Designing a nanobody against a RelE/ParE family toxin

The target was a type II toxin-antitoxin system RelE/ParE family toxin from Pseudomonadota: MPGRPVIPTRLAKQDVEDELTHYLVDEGSEQAALGFIAEIEQAYDRLAKHPNIGSPRYGYELSLPGLRSWPLDRYAHLIFYIEREDHVEVWRMLNGKRDIPAWLLNDDSAFH

The starting nanobody, numbered sequentially along its chain, was: EVQLVESGGGLVQAGGSLRLSCVASGIAVSTEIMAWYRQPPGNERDWVATIVGGYTLYADSVKGRFTVSRDNAKNTLYLQMNSLEPEDTATYYCWDFYTAIWGQGTLVTVSS

Modelled complex:
Amino acid sequence: MPGRPVIPTRLAKQDVEDELTHYLVDEGSEQAALGFIAEIEQAYDRLAKHPNIGSPRYGYELSLPGLRSWPLDRYAHLIFYIEREDHVEVWRMLNGKRDIPAWLLNDDSAFH
Amino acid sequence: EVQLVESGGGLVQAGGSLRLSCVASGIAVSTEIMAWYRQPPGNERDWVATIVGGYTLYADSVKGRFTVSRDNAKNTLYLQMNSLEPEDTATYYCWDFYTAIWGQGTLVTVSS
Repeated sequence: MPGRPVIPTRLAKQDVEDELTHYLVDEGSEQAALGFIAEIEQAYDRLAKHPNIGSPRYGYELSLPGLRSWPLDRYAHLIFYIEREDHVEVWRMLNGKRDIPAWLLNDDSAFH
Repeated sequence: EVQLVESGGGLVQAGGSLRLSCVASGIAVSTEIMAWYRQPPGNERDWVATIVGGYTLYADSVKGRFTVSRDNAKNTLYLQMNSLEPEDTATYYCWDFYTAIWGQGTLVTVSS
């Protein structure tokens, strides 16, 4: 079944770039960066085809209607996204160790 | 509108070389995370190489033989392929991470 386009916001793009830079520069690990890219691509494909599979938990807890999250498999990150009429909009890619409410609700967030 | 157009594919004998081009419009190649993928006949699309910032990453199967580069003045991403093997036969695709846009692909056939 063909999926909808998956369209990251500016912040979601920055989140991924920051993590890739961390793996490449701070950890010096090409393998970690490659794995991260591969898992994101696979996750985007799944969400394009089945946007309703992510957890609505943070949407309910933070009063952000429609927000869902999907965990990466080998990485601690969550993809935060909303299903739109003609696409899946990825809002953030956040490490689960972070203060998720603080990062989702800050002034630079797509929610504002 | 963002568009990626690959070219430079063709028929080449094993041991030969080709340079693929991906001309971008609507984005600046210099600031993007971009990748090359390939799809062998009858198989799934495989990752080949990624360029992010000043870093280049390669699949083990092409490391040492393939080189990714950019020409910012021409807004073009290149894949230089040397020491080609029949297993390199595939349709090669350019991909932009931020927009999730794929090119149309260019066919590379490596004969023994």

All structures and binding effects here are computed estimates, and it would take experiments to confirm them.

Once F97L was introduced in the first step, the nanobody was predicted to bind neither more tightly nor more weakly. The starting design had no reliable pose on the target. The new Leu97, in CDR3, was placed against the target's Val16 and Ile40, but that hydrophobic contact apparently was not enough. The starting sequence remained the working design.

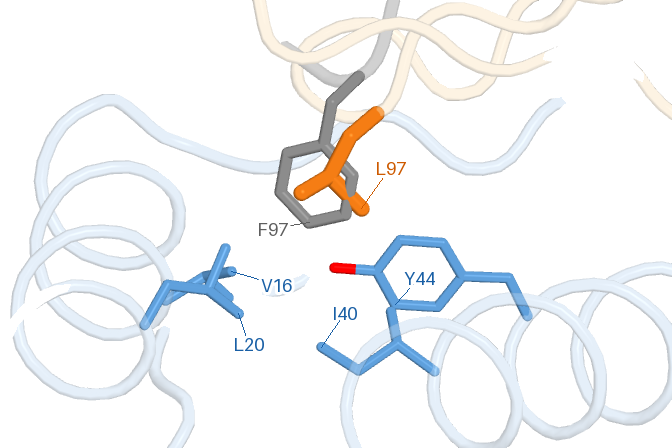
F97L is shown near target Val16, Leu20, Ile40 and Tyr44, with the old side chain in gray, the new one in orange and the target's residues in blue. Throughout, dashed lines are the polar contacts of just the one model drawn; only those that persist from model to model count as bonds in the text.

The thing to know about T50H is that it left the predicted interaction about where it was. In CDR2, where Thr50 had no dependable placement, His50 lay against the target's Ile37 and hydrogen-bonded to its Glu41. These plausible contacts brought no clear benefit, so threonine stayed.

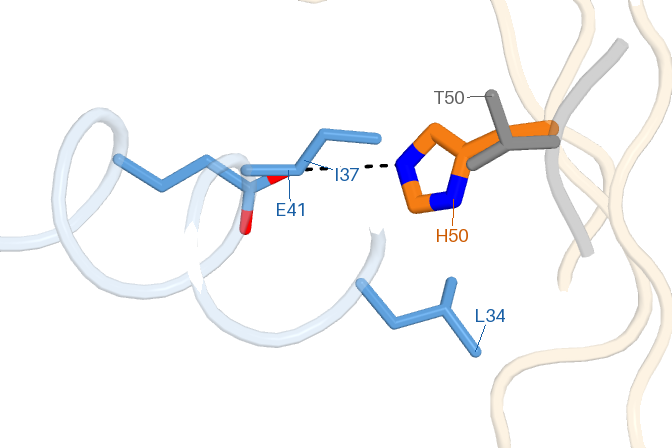
T50H is shown with target Leu34, Ile37 and Glu41.

In the A100R variant, predicted recognition of the target was far better. With alanine at this CDR3 position the nanobody had no settled pose, whereas Arg100 formed a salt bridge with Asp45 on a target helix. A long, positively charged side chain probably helped anchor the loop to an acidic surface that alanine could not reach. This became the working design.

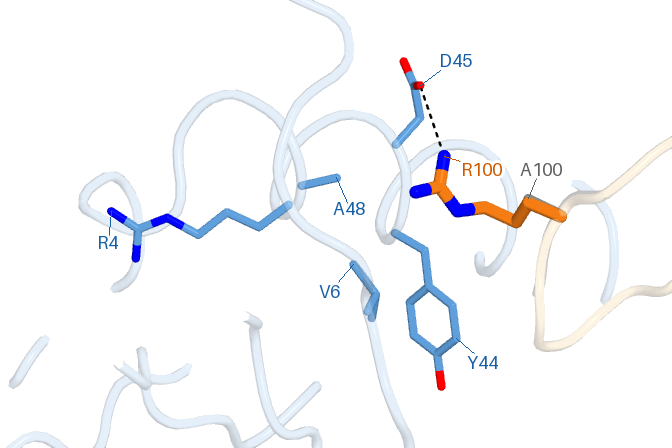
A100R is shown with the old binder laid onto the new pose, near target Arg4, Val6, Tyr44, Asp45 and Ala48.

R100N left the nanobody a far weaker binder in the prediction. The salt bridge to the target's Asp45 disappeared, and so did any well-defined pose. Asparagine is polar but short and neutral, which suggested that polarity alone could not stand in for arginine's reach and charge. Arg100 was kept.

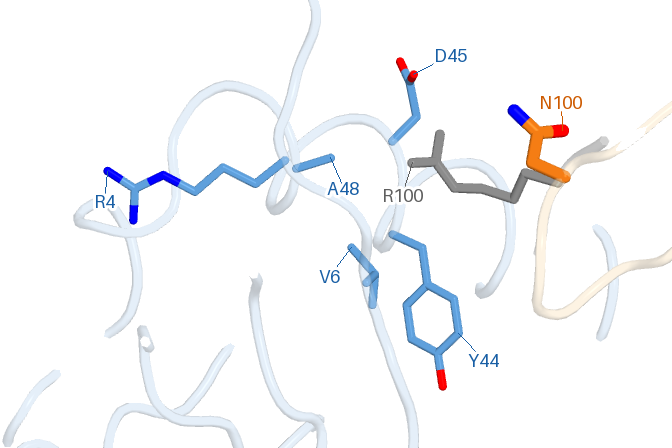
R100N is shown with target Arg4, Val6, Tyr44, Asp45 and Ala48.

With Y98V, predicted binding went down sharply. Tyr98 in CDR3 had rested against the target's Pro8 and Lys13, while valine reached only Pro8. A broad ring can cover both a proline and the hydrocarbon stem of a lysine, and valine was presumably too small to span them. The substitution was dropped.

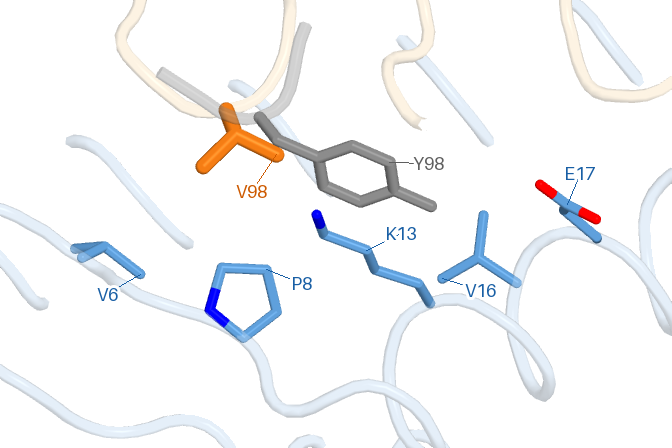
Y98V is shown with target Val6, Pro8, Lys13, Val16 and Glu17.

Once L57P was introduced, the modelled binding became far weaker. Leu57 in CDR2 had nestled against the target's Leu24, Glu30 and Leu34, and with proline the nanobody could no longer be placed reliably. Proline has less hydrophobic reach and also constrains the backbone, so either lost packing or a distorted CDR2 could have been responsible. Leucine stayed.

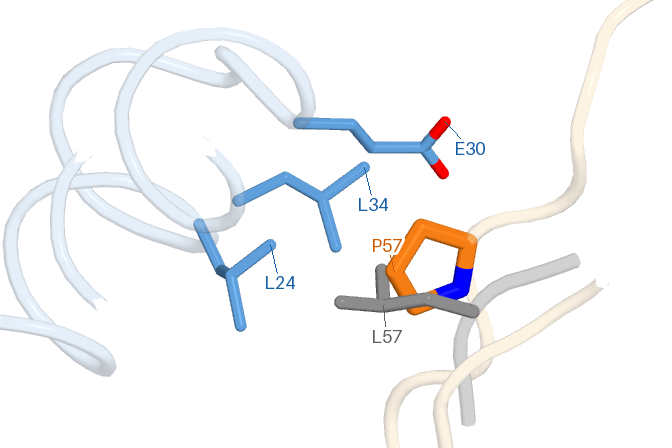
L57P is shown with target Leu24, Glu30 and Leu34.

The point about F97M is that it strengthened the predicted interaction. Phe97 had touched the target's Ile37, Ile40 and Glu41. Methionine kept the latter two, and the binder's Thr31 gained a hydrogen bond to target Lys13. A slimmer, nonaromatic side chain may have fitted this helix face more comfortably than the rigid ring. Met97 joined Arg100 in the working design.

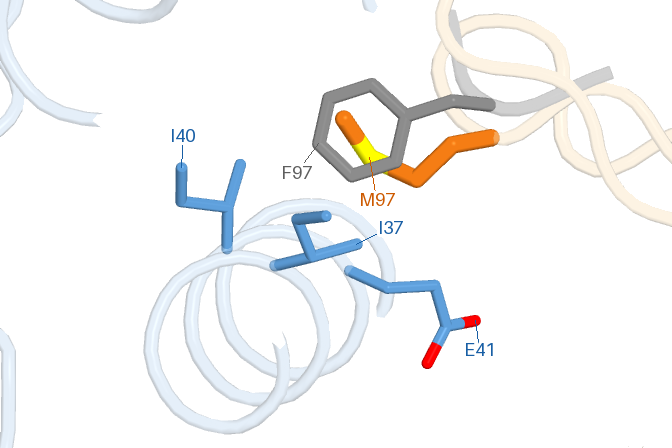
F97M is shown with target Ile37, Ile40 and Glu41.

In the Y98F variant, computed recognition of the target was poorer. Without its hydroxyl, the ring still met the target's Pro8 and Lys13 but exchanged Tyr44 for Val16. The binder's Thr31 lost its hydrogen bond to Lys13, its Tyr55 lost contact with target Thr21, and its Met97 shifted from target Glu41 to Ile37. Those scattered losses may have outweighed the new hydrophobic contacts, and the working design was unchanged.

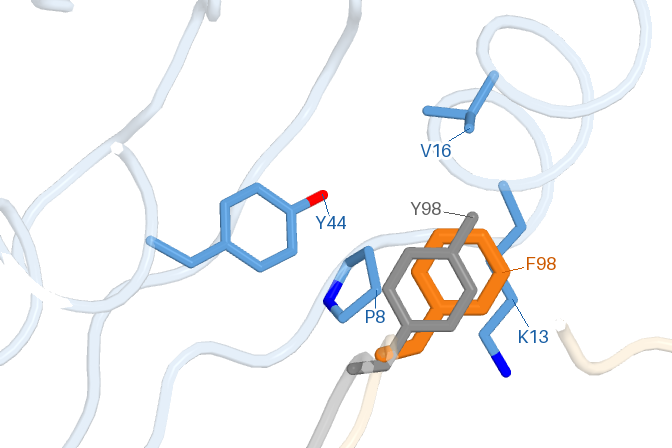
Y98F is shown with target Pro8, Lys13, Val16 and Tyr44.

G53R+Y98F left the nanobody a stronger predicted binder. Gly53 in CDR2 had made no lasting contact. Arg53 lay along the target's Glu17 and Asp18, formed salt bridges with both, and hydrogen-bonded to Thr21 and the backbone of Glu17. Phe98 kept target Pro8 and Lys13 and traded Tyr44 for Val16 and Glu17. The binder's Ile33 gained target Glu17 and Leu20, and its Leu57 gained Leu24, although its Thr31, Met97 and Arg100 gave up contacts.

Because Y98F alone had hurt this same working design, the gain pointed to Arg53, whose charge probably complemented the acidic pair on the target helix. Both substitutions were carried forward.

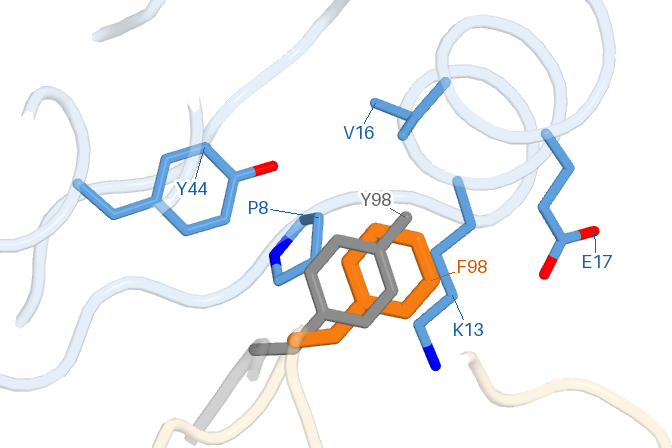
The Y98F part of G53R+Y98F is shown with target Pro8, Lys13, Val16, Glu17 and Tyr44.

As for T31R, predicted binding stayed put. Thr31 in CDR1 by then only grazed the target's Lys13 and Glu17, and arginine did no more. An added charge seemed to offer little without a firmly engaged partner, so threonine was retained.

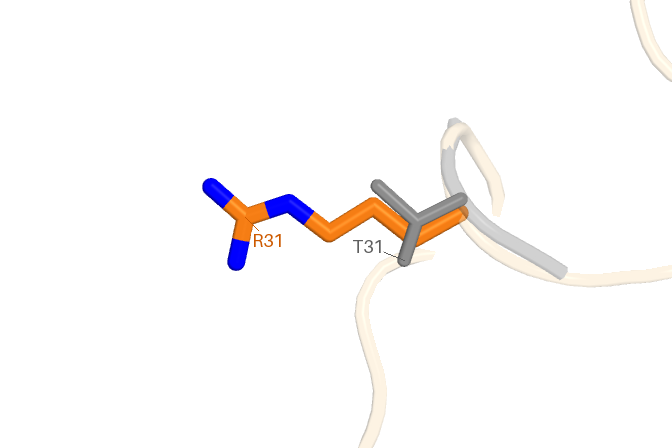
T31R is shown with no target residue close enough to be drawn.

Once Y55H+F98Y was introduced, the nanobody became a far weaker binder by prediction. Tyr55 in CDR2 had covered the target's Thr21, Leu24 and Val25, while histidine reached only Leu24. Tyr98 kept target Pro8 and Lys13 but left Val16 and Glu17 for Tyr44. The binder's Arg100 gained packing against target Asp45, but its Ile33 lost Glu17, and its Arg53 lost both the backbone hydrogen bond to Glu17 and the packing against Asp18. The hold on that helix appeared to loosen, though this step alone could not divide the blame. Neither substitution was kept.

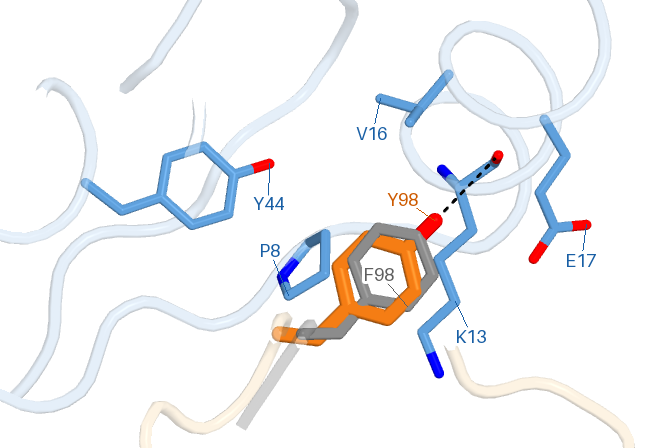
The F98Y part of Y55H+F98Y is shown with target Pro8, Lys13, Val16, Glu17 and Tyr44.

The thing to know about M97L is that it strengthened the modelled interaction. Met97 had been touching the target's Ile37 and Ile40, and leucine held both while adding Glu41. Its compact, branched shape probably fitted well against the two isoleucines. Leucine here had made no difference in the first step, so its value seemed to depend on the rest of the interface being in place. Leu97 entered the working design.

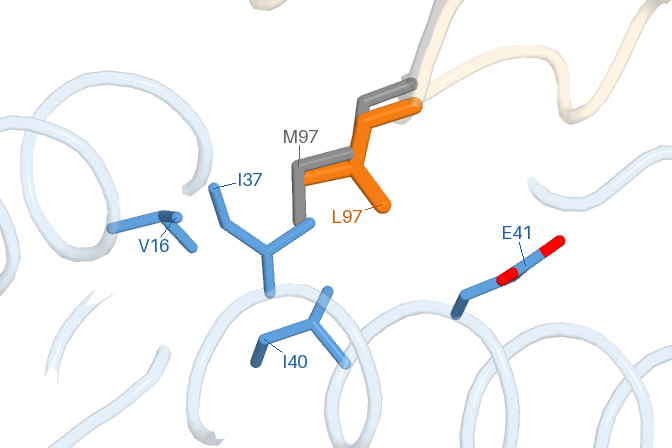
M97L is shown with target Val16, Ile37, Ile40 and Glu41.

In the Y55H variant, predicted recognition of the target was intact. Histidine again kept the target's Leu24 and let go of Thr21 and Val25, so those two contacts looked dispensable. That suggested the earlier loss with Y55H+F98Y came from Tyr98 or from the combination, although position 97 had changed in between. With nothing gained, Tyr55 stayed.

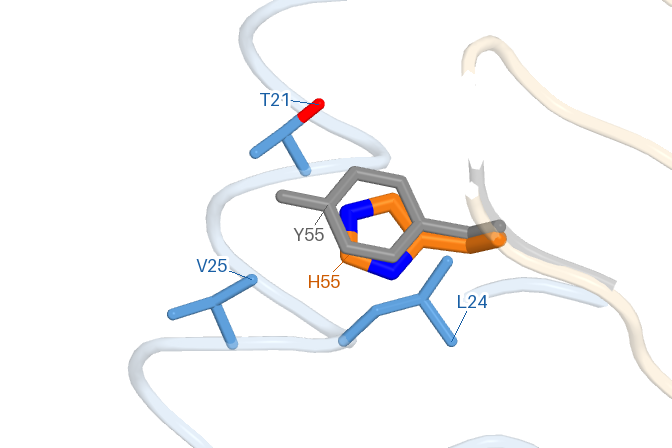
Y55H is shown with target Thr21, Leu24 and Val25.

W95K left the nanobody a weaker binder in the computation. Trp95 in CDR3 had lain against the target's Ile37 and Glu41, and lysine replaced that packing with a salt bridge to Glu41. The binder's Arg100 gained a hydrogen bond to the backbone of target Pro2, but its Ile33, Leu97 and Arg100 lost packing against target Leu20, Ile40 and Glu41, respectively. A new charge pair apparently could not repay the loss of the broad indole ring, so tryptophan was kept.

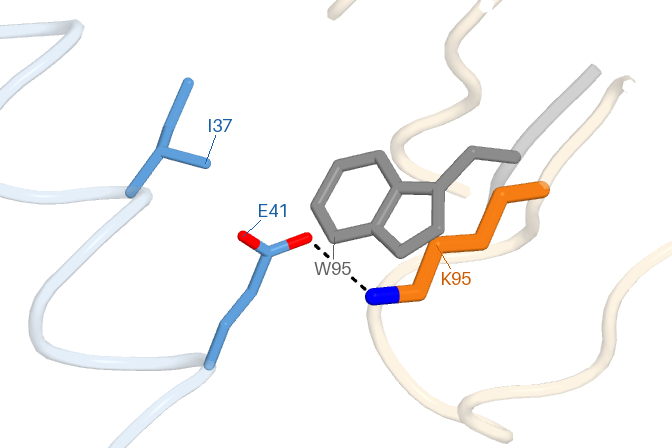
W95K is shown with target Ile37 and Glu41.

With F98Y+R100K, expected binding went down a long way. Phe98 had been touching the target's Pro8, Lys13, Val16 and Tyr44, and tyrosine lost Val16. Arg100 had been resting on target Glu41 and Tyr44, whereas lysine formed salt bridges with Glu41 and Asp45 and leaned on Asp45. The binder's Ile33 also came away from target Glu17 and Leu20, and its Arg53 lost packing against Asp18. Lost packing may again have outweighed new salt bridges, but neither substitution could be singled out. Both were dropped.

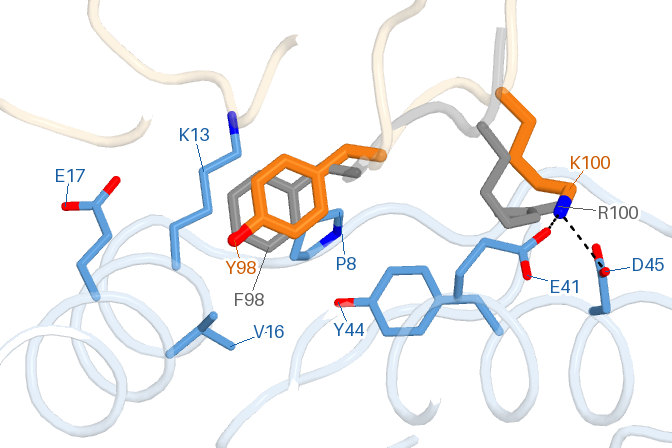
F98Y+R100K is shown with target Pro8, Lys13, Val16, Glu17, Glu41, Tyr44 and Asp45.

Once L97V was introduced, predicted binding became neither tighter nor weaker. Valine kept the target's Ile37 and Glu41 but fell short of Ile40. The binder's Val52 moved from target Leu20 to Glu17, and its Trp95 and Arg100 lost packing against Ile37 and Glu41, respectively. The contacts did not explain why this cost so little. Leucine remained in the working design.

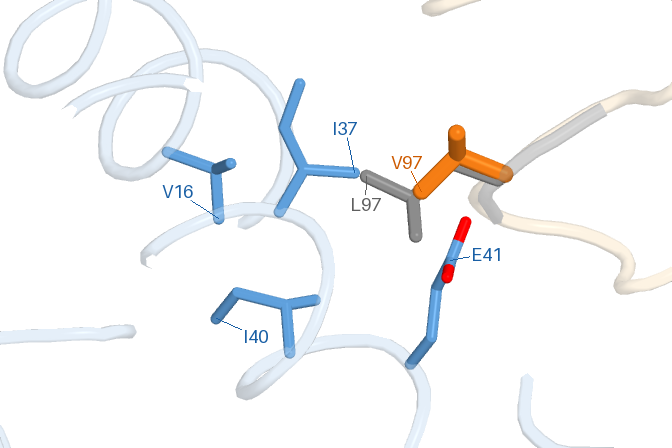
L97V is shown with target Val16, Ile37, Ile40 and Glu41.

The point about R100H is that it greatly weakened the predicted interaction. Histidine still met the target's Tyr44 but lost Glu41, and the binder's Leu97 slipped off target Ile40. Like asparagine, histidine is shorter than arginine and largely uncharged, which probably made it a poor match for this acidic stretch. Arginine stayed.

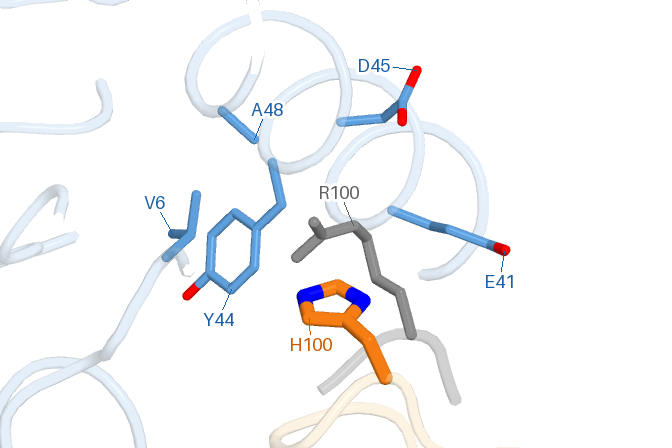
R100H is shown with target Val6, Glu41, Tyr44, Asp45 and Ala48.

The best design overall carried G53R+F97L+Y98F+A100R, had a confidently modelled interface and was predicted to bind far better than the start: EVQLVESGGGLVQAGGSLRLSCVASGIAVSTEIMAWYRQPPGNERDWVATIVRGYTLYADSVKGRFTVSRDNAKNTLYLQMNSLEPEDTATYYCWDLFTRIWGQGTLVTVSS

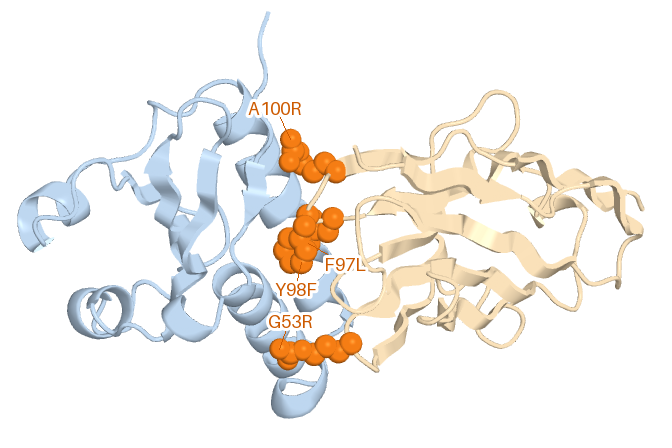
The whole final complex is shown with the target in pale blue, the binder in pale orange and the side chains that differ from the start as orange spheres.

So what did this target want from a binder? The predictions favored an arginine at each of two acidic patches, with Arg53 on the target's Glu17 and Asp18, and Arg100 beside its Glu41, Tyr44 and Asp45. They also favored hydrophobic packing from CDR3, with Trp95 and a branched aliphatic residue at 97, leucine or valine, against the helix bearing target Ile37. Binder position 98 needed an aromatic ring over target Pro8 and Lys13. Tyrosine did better before Arg53 arrived, while phenylalanine appeared preferable afterward, though that was never tested alone. In CDR2, the predictions favored keeping Leu57 against target Leu24 and Leu34, and accepted tyrosine or histidine at 55.

They argued against proline at binder position 57, a small residue such as valine at 98, and shorter, largely neutral residues at 100. They also disfavored giving up broad packing for a salt bridge, as with lysine at 95.